User: My target is an HTH iclR-type domain-containing protein from Marinobacter.

Target sequence: MSKSEATSPNRVVGTINAVVEIGFDGCSIDEIAKHAGITYHSARRALEALEAAGWVEELKQEGSNQRLWRPGKKVLGVSFAYQRHCLNRIHSIENEYTEVSGKRVKDEI

Starting 78-residue minibinder: MDELEELFEDPEDFRELKPVLAKFFKKLIKYLRKKAKEGDEEAIEEYNELRRKVRANPEFFYSLFKDDPDALEEFRSL

Folding the sequences together gives this model.
């Protein structure tokens, strides 16, 4: 039951989880949708977003019409990107505190 | 391009992604180690790249695996 034209974080997480669990050597969209508990079209849209970001990739198979998907190389880098994002947000909050208070957070701890 | 980063700006959404990343790294380490022992040159190169990335930020990867003893074993073997 698809209600959205855009993918959501929940659907993206469910889709990449399915690919990691059953698709390391390749899995189909139907298998992904079944595993993630979402519609074929929702899985397809999530895969398109994931592929565009490099988190999944399509396996090219000679002599096969079946499209298979596996985890992409950028999944390795996602953790570092998120860590940098969180640290940037912490820094931003610290700057805001300093701007209001005239004090540095590290001097208070 | 940056759509996925925007989707995971909320720390709550990243928290649900974290166990998936742990599963991925565990399986990747095992897979690459197996292929490297078989003499797969591309896998050897990827395994060494994975090792370098883990060793550059070990506390992060330890945090990722802390609740998965099997993954911790794979992590420590790098």
């Amino acid at each position: 039951m698809s209600k959205s034209e855009a993918t959501s974080p929940n659907r993206v997480v469910g889709t990449i989880n399915a690919v990691v669990e059953i698709g390391f050597d390749g899995c189909s969209i139907d298998e992904i949708a079944k595993h993630a508990g979402i519609t074929y079209h929702s899985a397809r849209r999530a895969l398109e977003a994931l592929e565009a970001a490099g988190w999944v990739e399509e396996l090219k198979q000679e002599g096969s019409n079946q499209r298979l998907w596996r985890p992409g190389k950028k999944v390795l880098g996602v953790s570092f990107a998120y860590q940098r994002h969180c640290l940037n947000r912490i820094h931003s909050i610290e700057n805001e505190y300093t701007e209001v208070s005239g004090k540095r957070v590290k001097d208070e701890i | 391009m940056d759509e996925l980063e925007e989707l995971f700006e909320d720390p709550e959404d990243f928290r649900e992604l974290k166990p998936v990343l742990a599963k991925f790294f565990k399986k990747l380490i095992k897979y690459l180690r197996k292929k490297a022992k078989e003499g797969d040159e591309e896998a050897i190169e990827e395994y060494n790249e994975l090792r370098r990335k883990v060793r550059a930020n070990p506390e992060f990867f330890y945090s990722l695996f802390k609740d998965d003893p099997d993954a911790l074993e794979e992590f420590r073997s790098l």

Where does the binder sit?

Advisor: It covers a mostly helical, hydrophobic surface that includes target Pro9, Val12, Val13, Phe24, Trp55, Val78 and Phe80. Polar target residues such as Asn17, Glu21, Asp25, Lys73 and Ser79 offer hydrogen bonds and salt bridges. Binder helices 1 and 2 supply most of the interface, supported by helices 3 and 4. Every structure and effect here comes from a computational prediction, with nothing measured in a lab.

User: What happens with binder Leu17 to Phe, in helix 2?

Advisor: Predicted binding is weaker. Leu17 rests against target Trp55, and with Phe the binder cannot be placed reliably. The larger, rigid ring may not fit where leucine does. The starting design remains the running best.

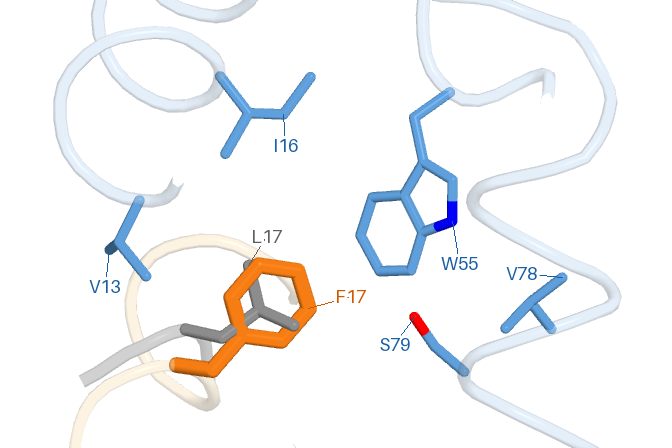
Binder Leu17 to Phe near target Val13, Trp55 and Val78, with the old side chain gray, the new one orange and target residues blue. Only one of the repeated predictions is pictured each time, with dashes for its possible hydrogen bonds; some don't hold up in repeat predictions, and the text doesn't count them.

User: What about binder Pro11 to Gln, Phe14 to Tyr and Glu46 to Arg?

Advisor: The combination is predicted to be harmful, and is dropped. In helix 2, Phe14 originally leans on target Tyr82, which Pro11 grazes, while Glu46 in helix 3 forms a salt bridge with target Lys73. The new pose is uncertain. Arginine could repel that lysine, though any of the substitutions might be responsible.

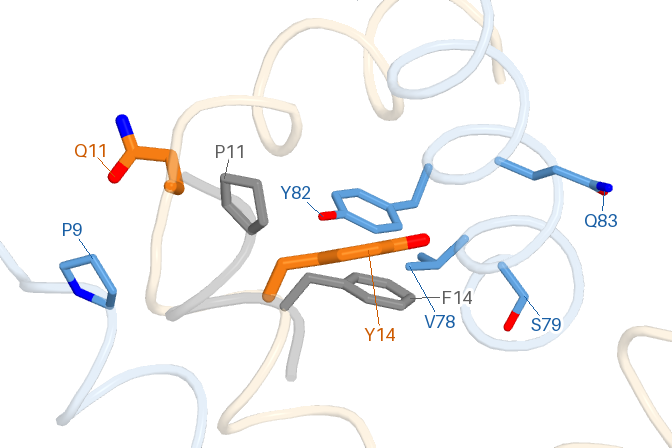
Binder Phe14 to Tyr and Pro11 to Gln, overlaid on the earlier pose near target Val78, Ser79 and Tyr82.

User: And binder Leu7 to Gln, Glu9 to Gln and Leu17 to Val?

Advisor: This design is computed to be unfavorable, so the start stays. Beforehand, Leu7 touches target Pro9, Glu9 brushes target His85, and Leu17 meets target Trp55. No dependable pose emerges afterward. Making one leucine polar and shortening the other plausibly erodes hydrophobic packing.

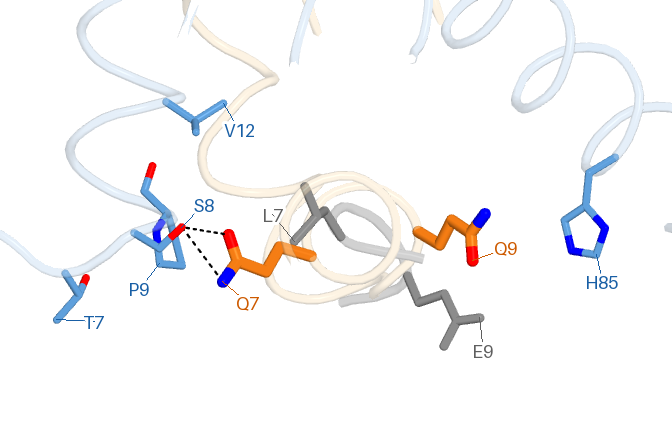
Binder Leu7 to Gln and Glu9 to Gln, with target Pro9, Val12 and His85.

User: How does binder Leu28 to Tyr, in helix 2, fare?

Advisor: Predicted binding is stronger, making this the running best. Both side chains contact target Phe24, but an aromatic partner may suit that ring better. Elsewhere, binder Glu5, Phe14 and Leu17 gain contacts with target Ala81, Ser79 and Val78 respectively, while binder Phe25, Leu50 and Lys53 leave target Leu76. The benefit could partly reflect this wider repacking.

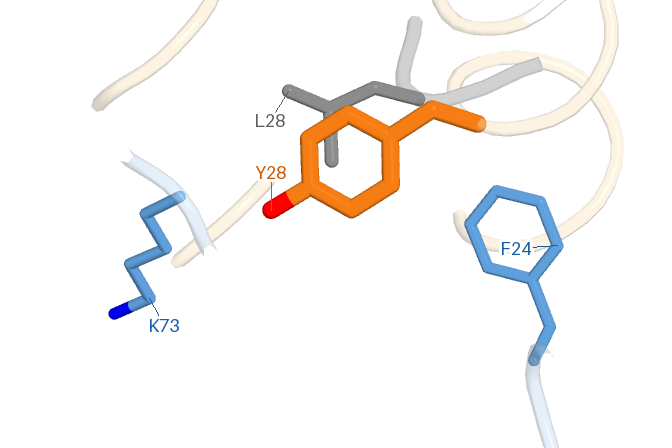
Binder Leu28 to Tyr beside target Phe24 and Lys73.

User: On that design, what do binder Leu4 to Ile and Lys34 to Arg do?

Advisor: They are predicted to be helpful, and both carry forward. In helix 1, Ile4 keeps leucine's contacts with target Val12, Ala49, Ala53 and Trp55, losing Leu50. In helix 2, Lys34 has no consistent partner, whereas Arg34 forms a salt bridge with target Asp25. Arginine's reach may explain the gain, but neither substitution is tested alone.

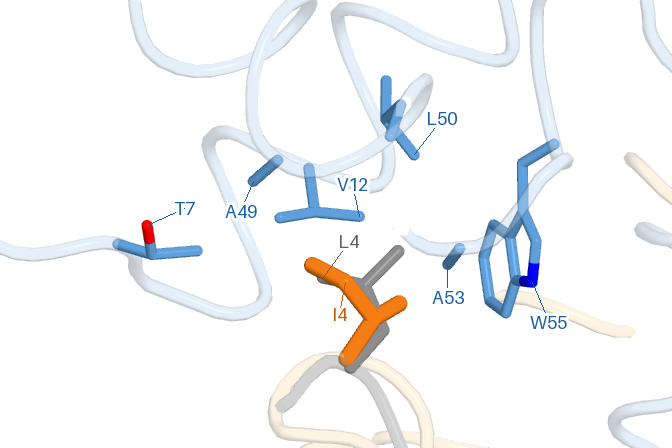
Binder Leu4 to Ile among target Val12, Ala49, Leu50, Ala53 and Trp55.

User: What follows from binder Pro11 to Trp and Phe65 to Tyr?

Advisor: Predicted binding is much weaker, and neither is kept. Pro11 lightly touches target Tyr82 and Arg89, while Trp11 only skims Arg89. In helix 4, Tyr65 loses phenylalanine's faint contact with target Leu76. The binder shifts, gaining contacts with target Leu76 and Phe80 elsewhere but pulling its Leu7 and Asp13 off target Pro9. Even marginal positions seem able to alter how it sits.

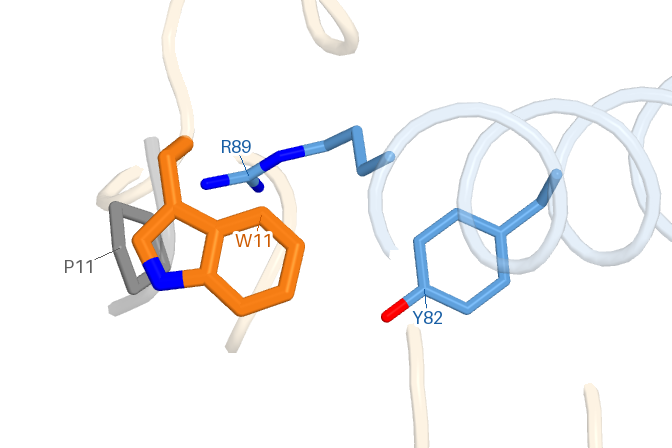
Binder Pro11 to Trp near target Tyr82 and Arg89, with the old binder overlaid on the new pose.

User: How about binder Glu9 to Ala, Glu46 to Asp and Phe60 to His?

Advisor: Together they are computed to be highly favorable, and all join the running best. Ala9 retains the contact with target His85. Glu46 has no steady partner by this stage, but the shorter Asp46 pairs with target Lys73. In helix 4, His60 preserves ring packing against target Ser79 and Phe80 and adds a hydrogen bond to Ser79, which phenylalanine's side chain cannot make. Either new polar interaction could contribute.

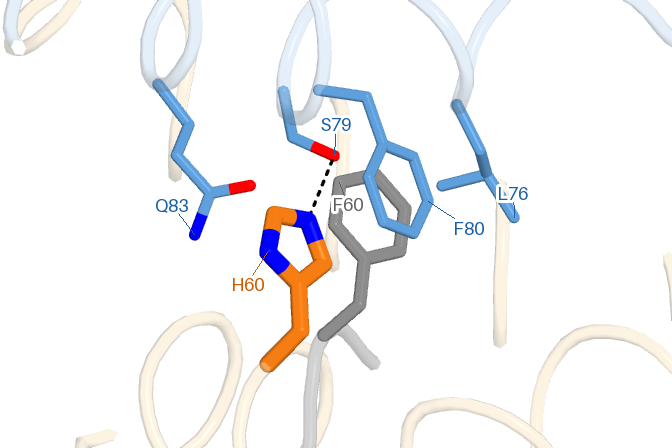
Binder Phe60 to His beside target Ser79 and Phe80.

User: What of binder Ile4 to Ala, Phe8 to Tyr and Phe14 to Tyr?

Advisor: These are predicted to be very harmful, so the running best stands. Ala4 keeps only target Trp55 from isoleucine's patch. Phe8 lies against target Pro9, Val12, Val13 and Trp55, but Tyr8 meets target Ala81 and His85 instead. Tyr14 loses target Val78. Lost bulk and added hydroxyls probably suit this nonpolar surface poorly.

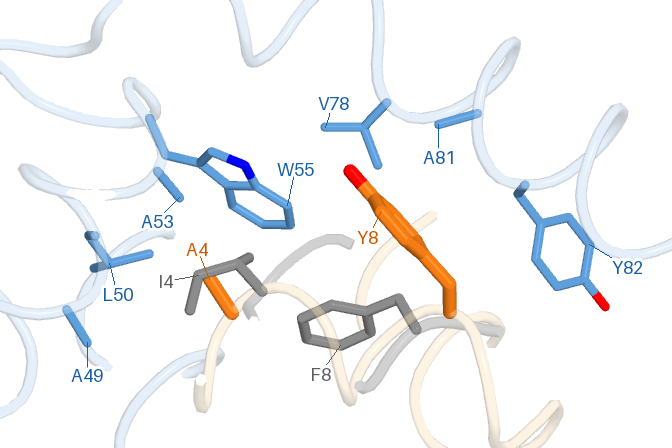
Binder Phe8 to Tyr and Ile4 to Ala, with target Ala49, Ala53, Trp55 and Ala81.

User: And binder Asp2 to Phe, Glu5 to Ile and His60 to Leu?

Advisor: Predicted binding is far weaker, and the design is set aside. Phe2 gives up aspartate's contact with target Ala53, while Ile5 adds target Trp55 and Tyr82 to the existing Ala81 contact. Leu60 still touches target Ser79 and Phe80 but loses the hydrogen bond. Binder Phe14 and Leu17 also leave target Val78. These losses apparently outweigh the added hydrophobic contact.

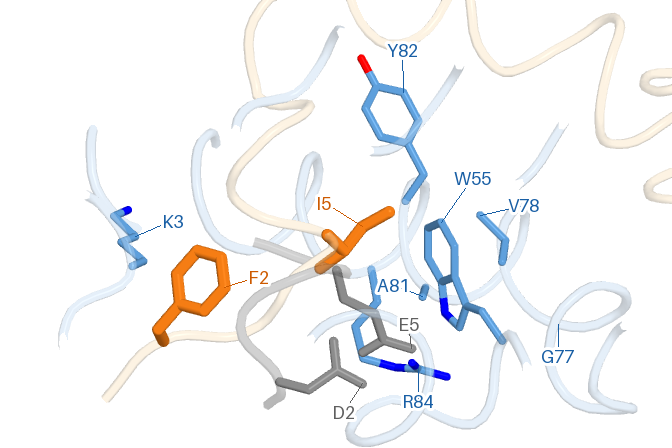
Binder Glu5 to Ile and Asp2 to Phe near target Trp55, Ala81 and Tyr82.

User: What happens with binder Glu3 to Leu, Ile4 to Phe and Lys23 to Ile?

Advisor: The set is computed to be strongly unfavorable and is not kept. Position 3 goes from no stable contact to grazing target Ala49. Phe4 retains only target Trp55, perhaps being too bulky for isoleucine's niche, and binder Phe8 leaves target Pro9 and Val12. Ile23 still touches target Val20 and Glu21 but cannot reproduce lysine's hydrogen bond to target Asn17 or salt bridge with Glu21.

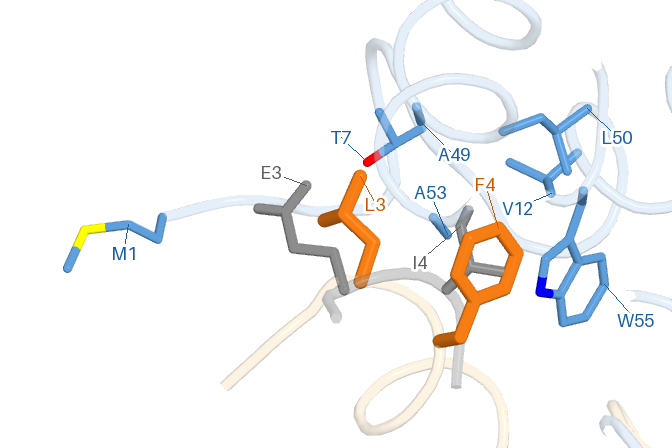
Binder Ile4 to Phe and Glu3 to Leu, with target Val12, Ala49, Ala53 and Trp55.

User: How do binder Phe8 to Gly and Tyr28 to Phe compare?

Advisor: They make predicted binding much weaker, leaving the running best in place. Phe8 normally covers the patch around target Val12 and Trp55, and Tyr28 meets target Phe24. This design has no trustworthy pose. Glycine removes the ring and can destabilize helix 1, making it the likelier cause, although the pair does not isolate it.

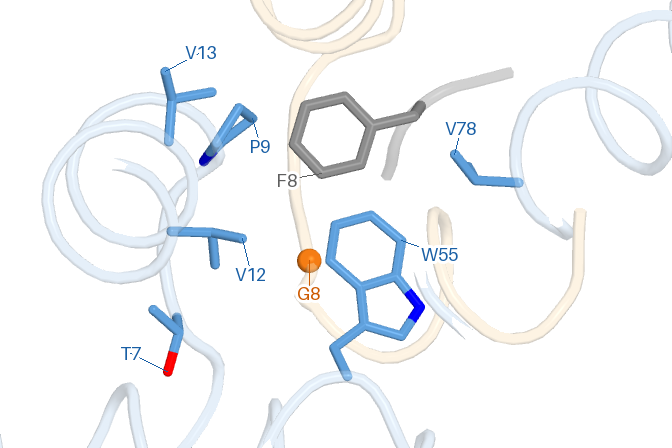
Binder Phe8 to Gly, overlaid on the earlier pose among target Pro9, Val12, Val13 and Trp55.

User: What about binder Asp13 to Gln, in helix 2?

Advisor: It is predicted to be harmless but no improvement, so Asp13 stays. Either side chain rests on target Pro9, suggesting that the charge matters little. Binder Phe8 loses target Pro9 and binder Leu17 loses target Val13, without evident cost.

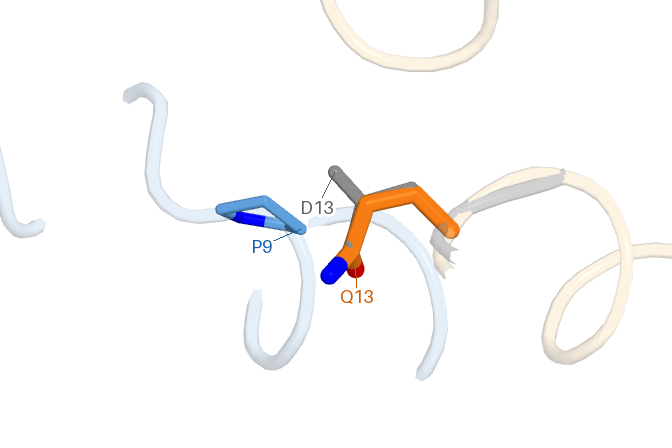
Binder Asp13 to Gln beside target Pro9.

User: And binder Leu7 to Thr, Tyr28 to Val and Asn57 to Ser?

Advisor: This design is computed to be very unfavorable and is discarded. The original residues contact target Pro9, Phe24 and Phe80 respectively, and their replacements cannot be located with confidence. All are smaller, and threonine and valine favor helices less, so both packing and helix stability may suffer.

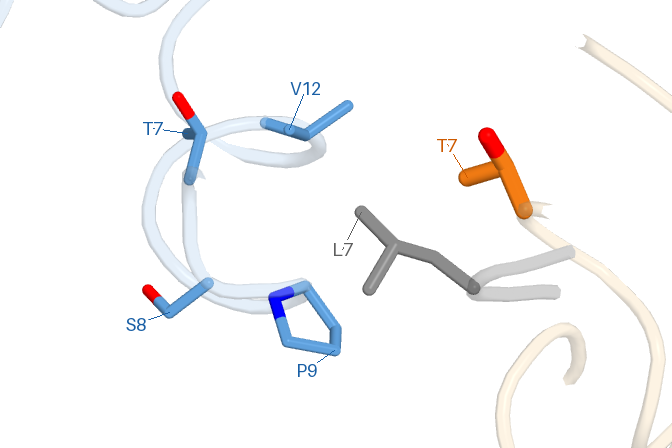
Binder Leu7 to Thr, overlaid on the earlier pose near target Pro9 and Val12.

User: What does binder Asn57 to Arg do alone?

Advisor: Predicted binding is about the same, and Asn57 remains. This loop position touches target Phe80 either way. Arginine gains no salt bridge here, which may be why its charge adds nothing.

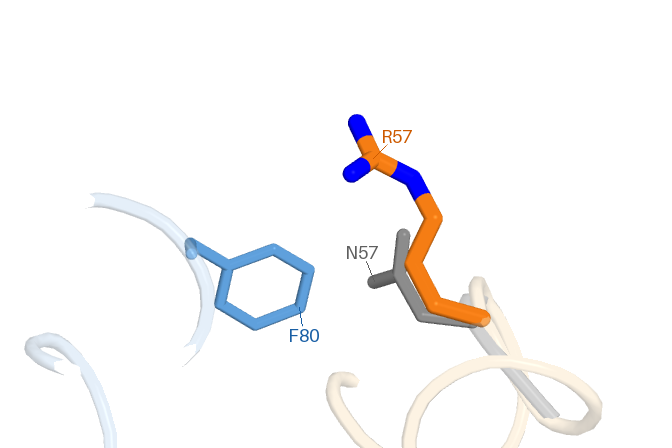
Binder Asn57 to Arg beside target Phe80.

User: How about binder Glu3 to Val, Val20 to Ser and Phe24 to Ile?

Advisor: They are predicted to be severely harmful, and none carries forward. Glu3 has no regular partner, but binder Val20 meets target Ile16 and Asn17, and binder Phe24 nestles among target Val20, Phe24, Pro71, Val75 and Leu76. The new placement is unresolved. Shrinking both helix 2 residues, and making one polar, probably undermines the middle of the interface.

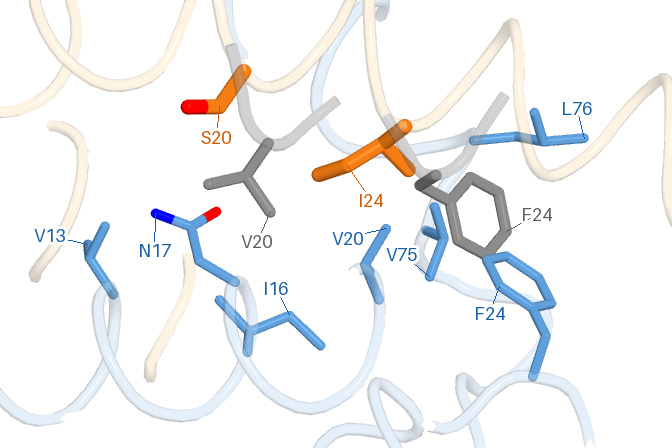
Binder Phe24 to Ile and Val20 to Ser, with target Ile16, Asn17, Val20, Phe24 and Val75.

User: What happens with binder Glu49 to Gln, in helix 3?

Advisor: The computed effect is neutral, so the running best keeps Glu49. Its salt bridge with target Lys73 disappears in the glutamine design, but binder Glu42 forms one instead and binder Asp46 nestles against the lysine. Neighboring acids seem to compensate.

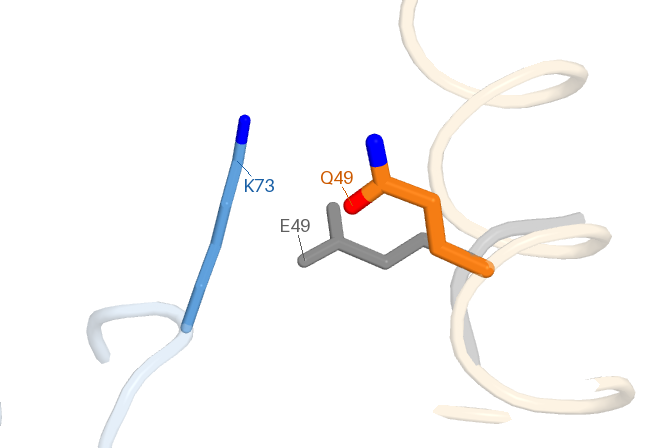
Binder Glu49 to Gln near target Lys73.

User: And binder Glu5 to Ser, Glu6 to Leu and Asp10 to Glu?

Advisor: Predicted binding is weaker, and the running best holds. Ser5 trades contact with target Ala81 for a glancing touch on Trp55, while position 6 remains without a steady partner. Loop residue Asp10 skims target Tyr82, whereas Glu10 forms a salt bridge with target Arg89. Binder His60 also gains a hydrogen bond to target Gln83. However, binder Leu7 and Asp13 leave target Pro9, and binder Phe14 leaves target Val78, which may cost more than the polar contacts return.

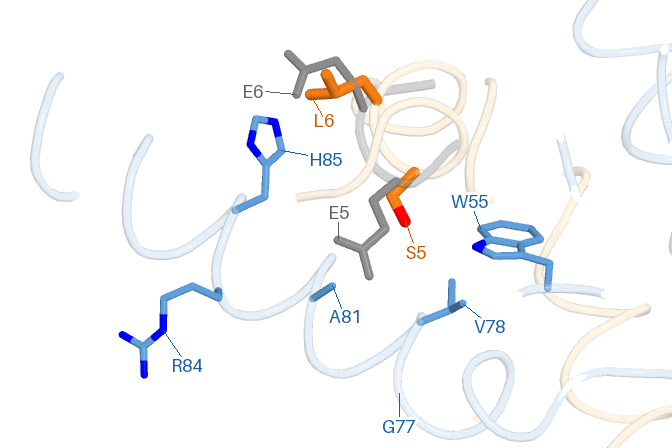
Binder Glu5 to Ser and Glu6 to Leu near target Trp55, Ala81 and His85.

User: Which design is best overall?

Advisor: It is the binder carrying Leu4 to Ile, Glu9 to Ala, Leu28 to Tyr, Lys34 to Arg, Glu46 to Asp and Phe60 to His. Its predicted binding is much stronger than the start's, and its interface is modelled with confidence.

Final sequence: MDEIEELFADPEDFRELKPVLAKFFKKYIKYLRRKAKEGDEEAIEDYNELRRKVRANPEHFYSLFKDDPDALEEFRSL

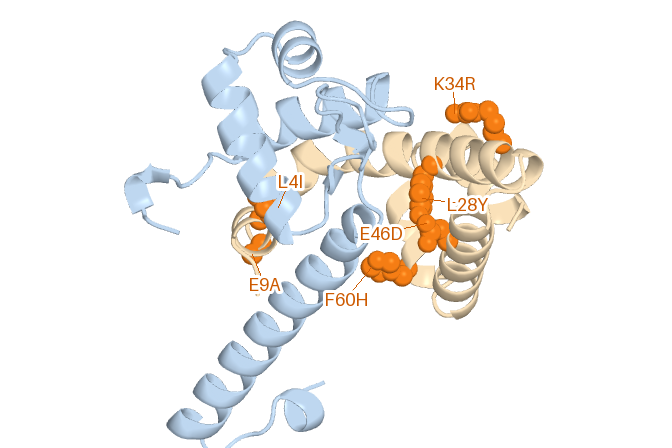
The final complex, with the target pale blue, the binder pale orange and side chains that differ from the start as orange spheres.

User: What does this target want from a binder?

Advisor: The predictions favor a closely fitted hydrophobic core. Binder Ile4, Leu7, Phe8 and Leu17 cover the patch around target Pro9, Val12 and Trp55, while binder Phe14 meets target Val78 and Tyr82. Binder Val20 and Phe24 continue that surface, and tyrosine is preferred to leucine at binder position 28, against target Phe24.

Around the core, the favored design has matched polar partners: binder Lys23 with target Asn17 and Glu21, binder Arg34 with target Asp25, helix 3 acids with target Lys73, and binder His60 with target Ser79. Binder positions 13, 49 and 57 each tolerate the single substitution tried.

The predictions argue against phenylalanine at binder position 4 or 17, shrinking core residues or making them polar, and replacing binder Lys23 or His60 with nonpolar side chains. Most of this evidence comes from combined substitutions, so the preferences for Leu17 over Phe and Tyr28 over Leu have the most direct support.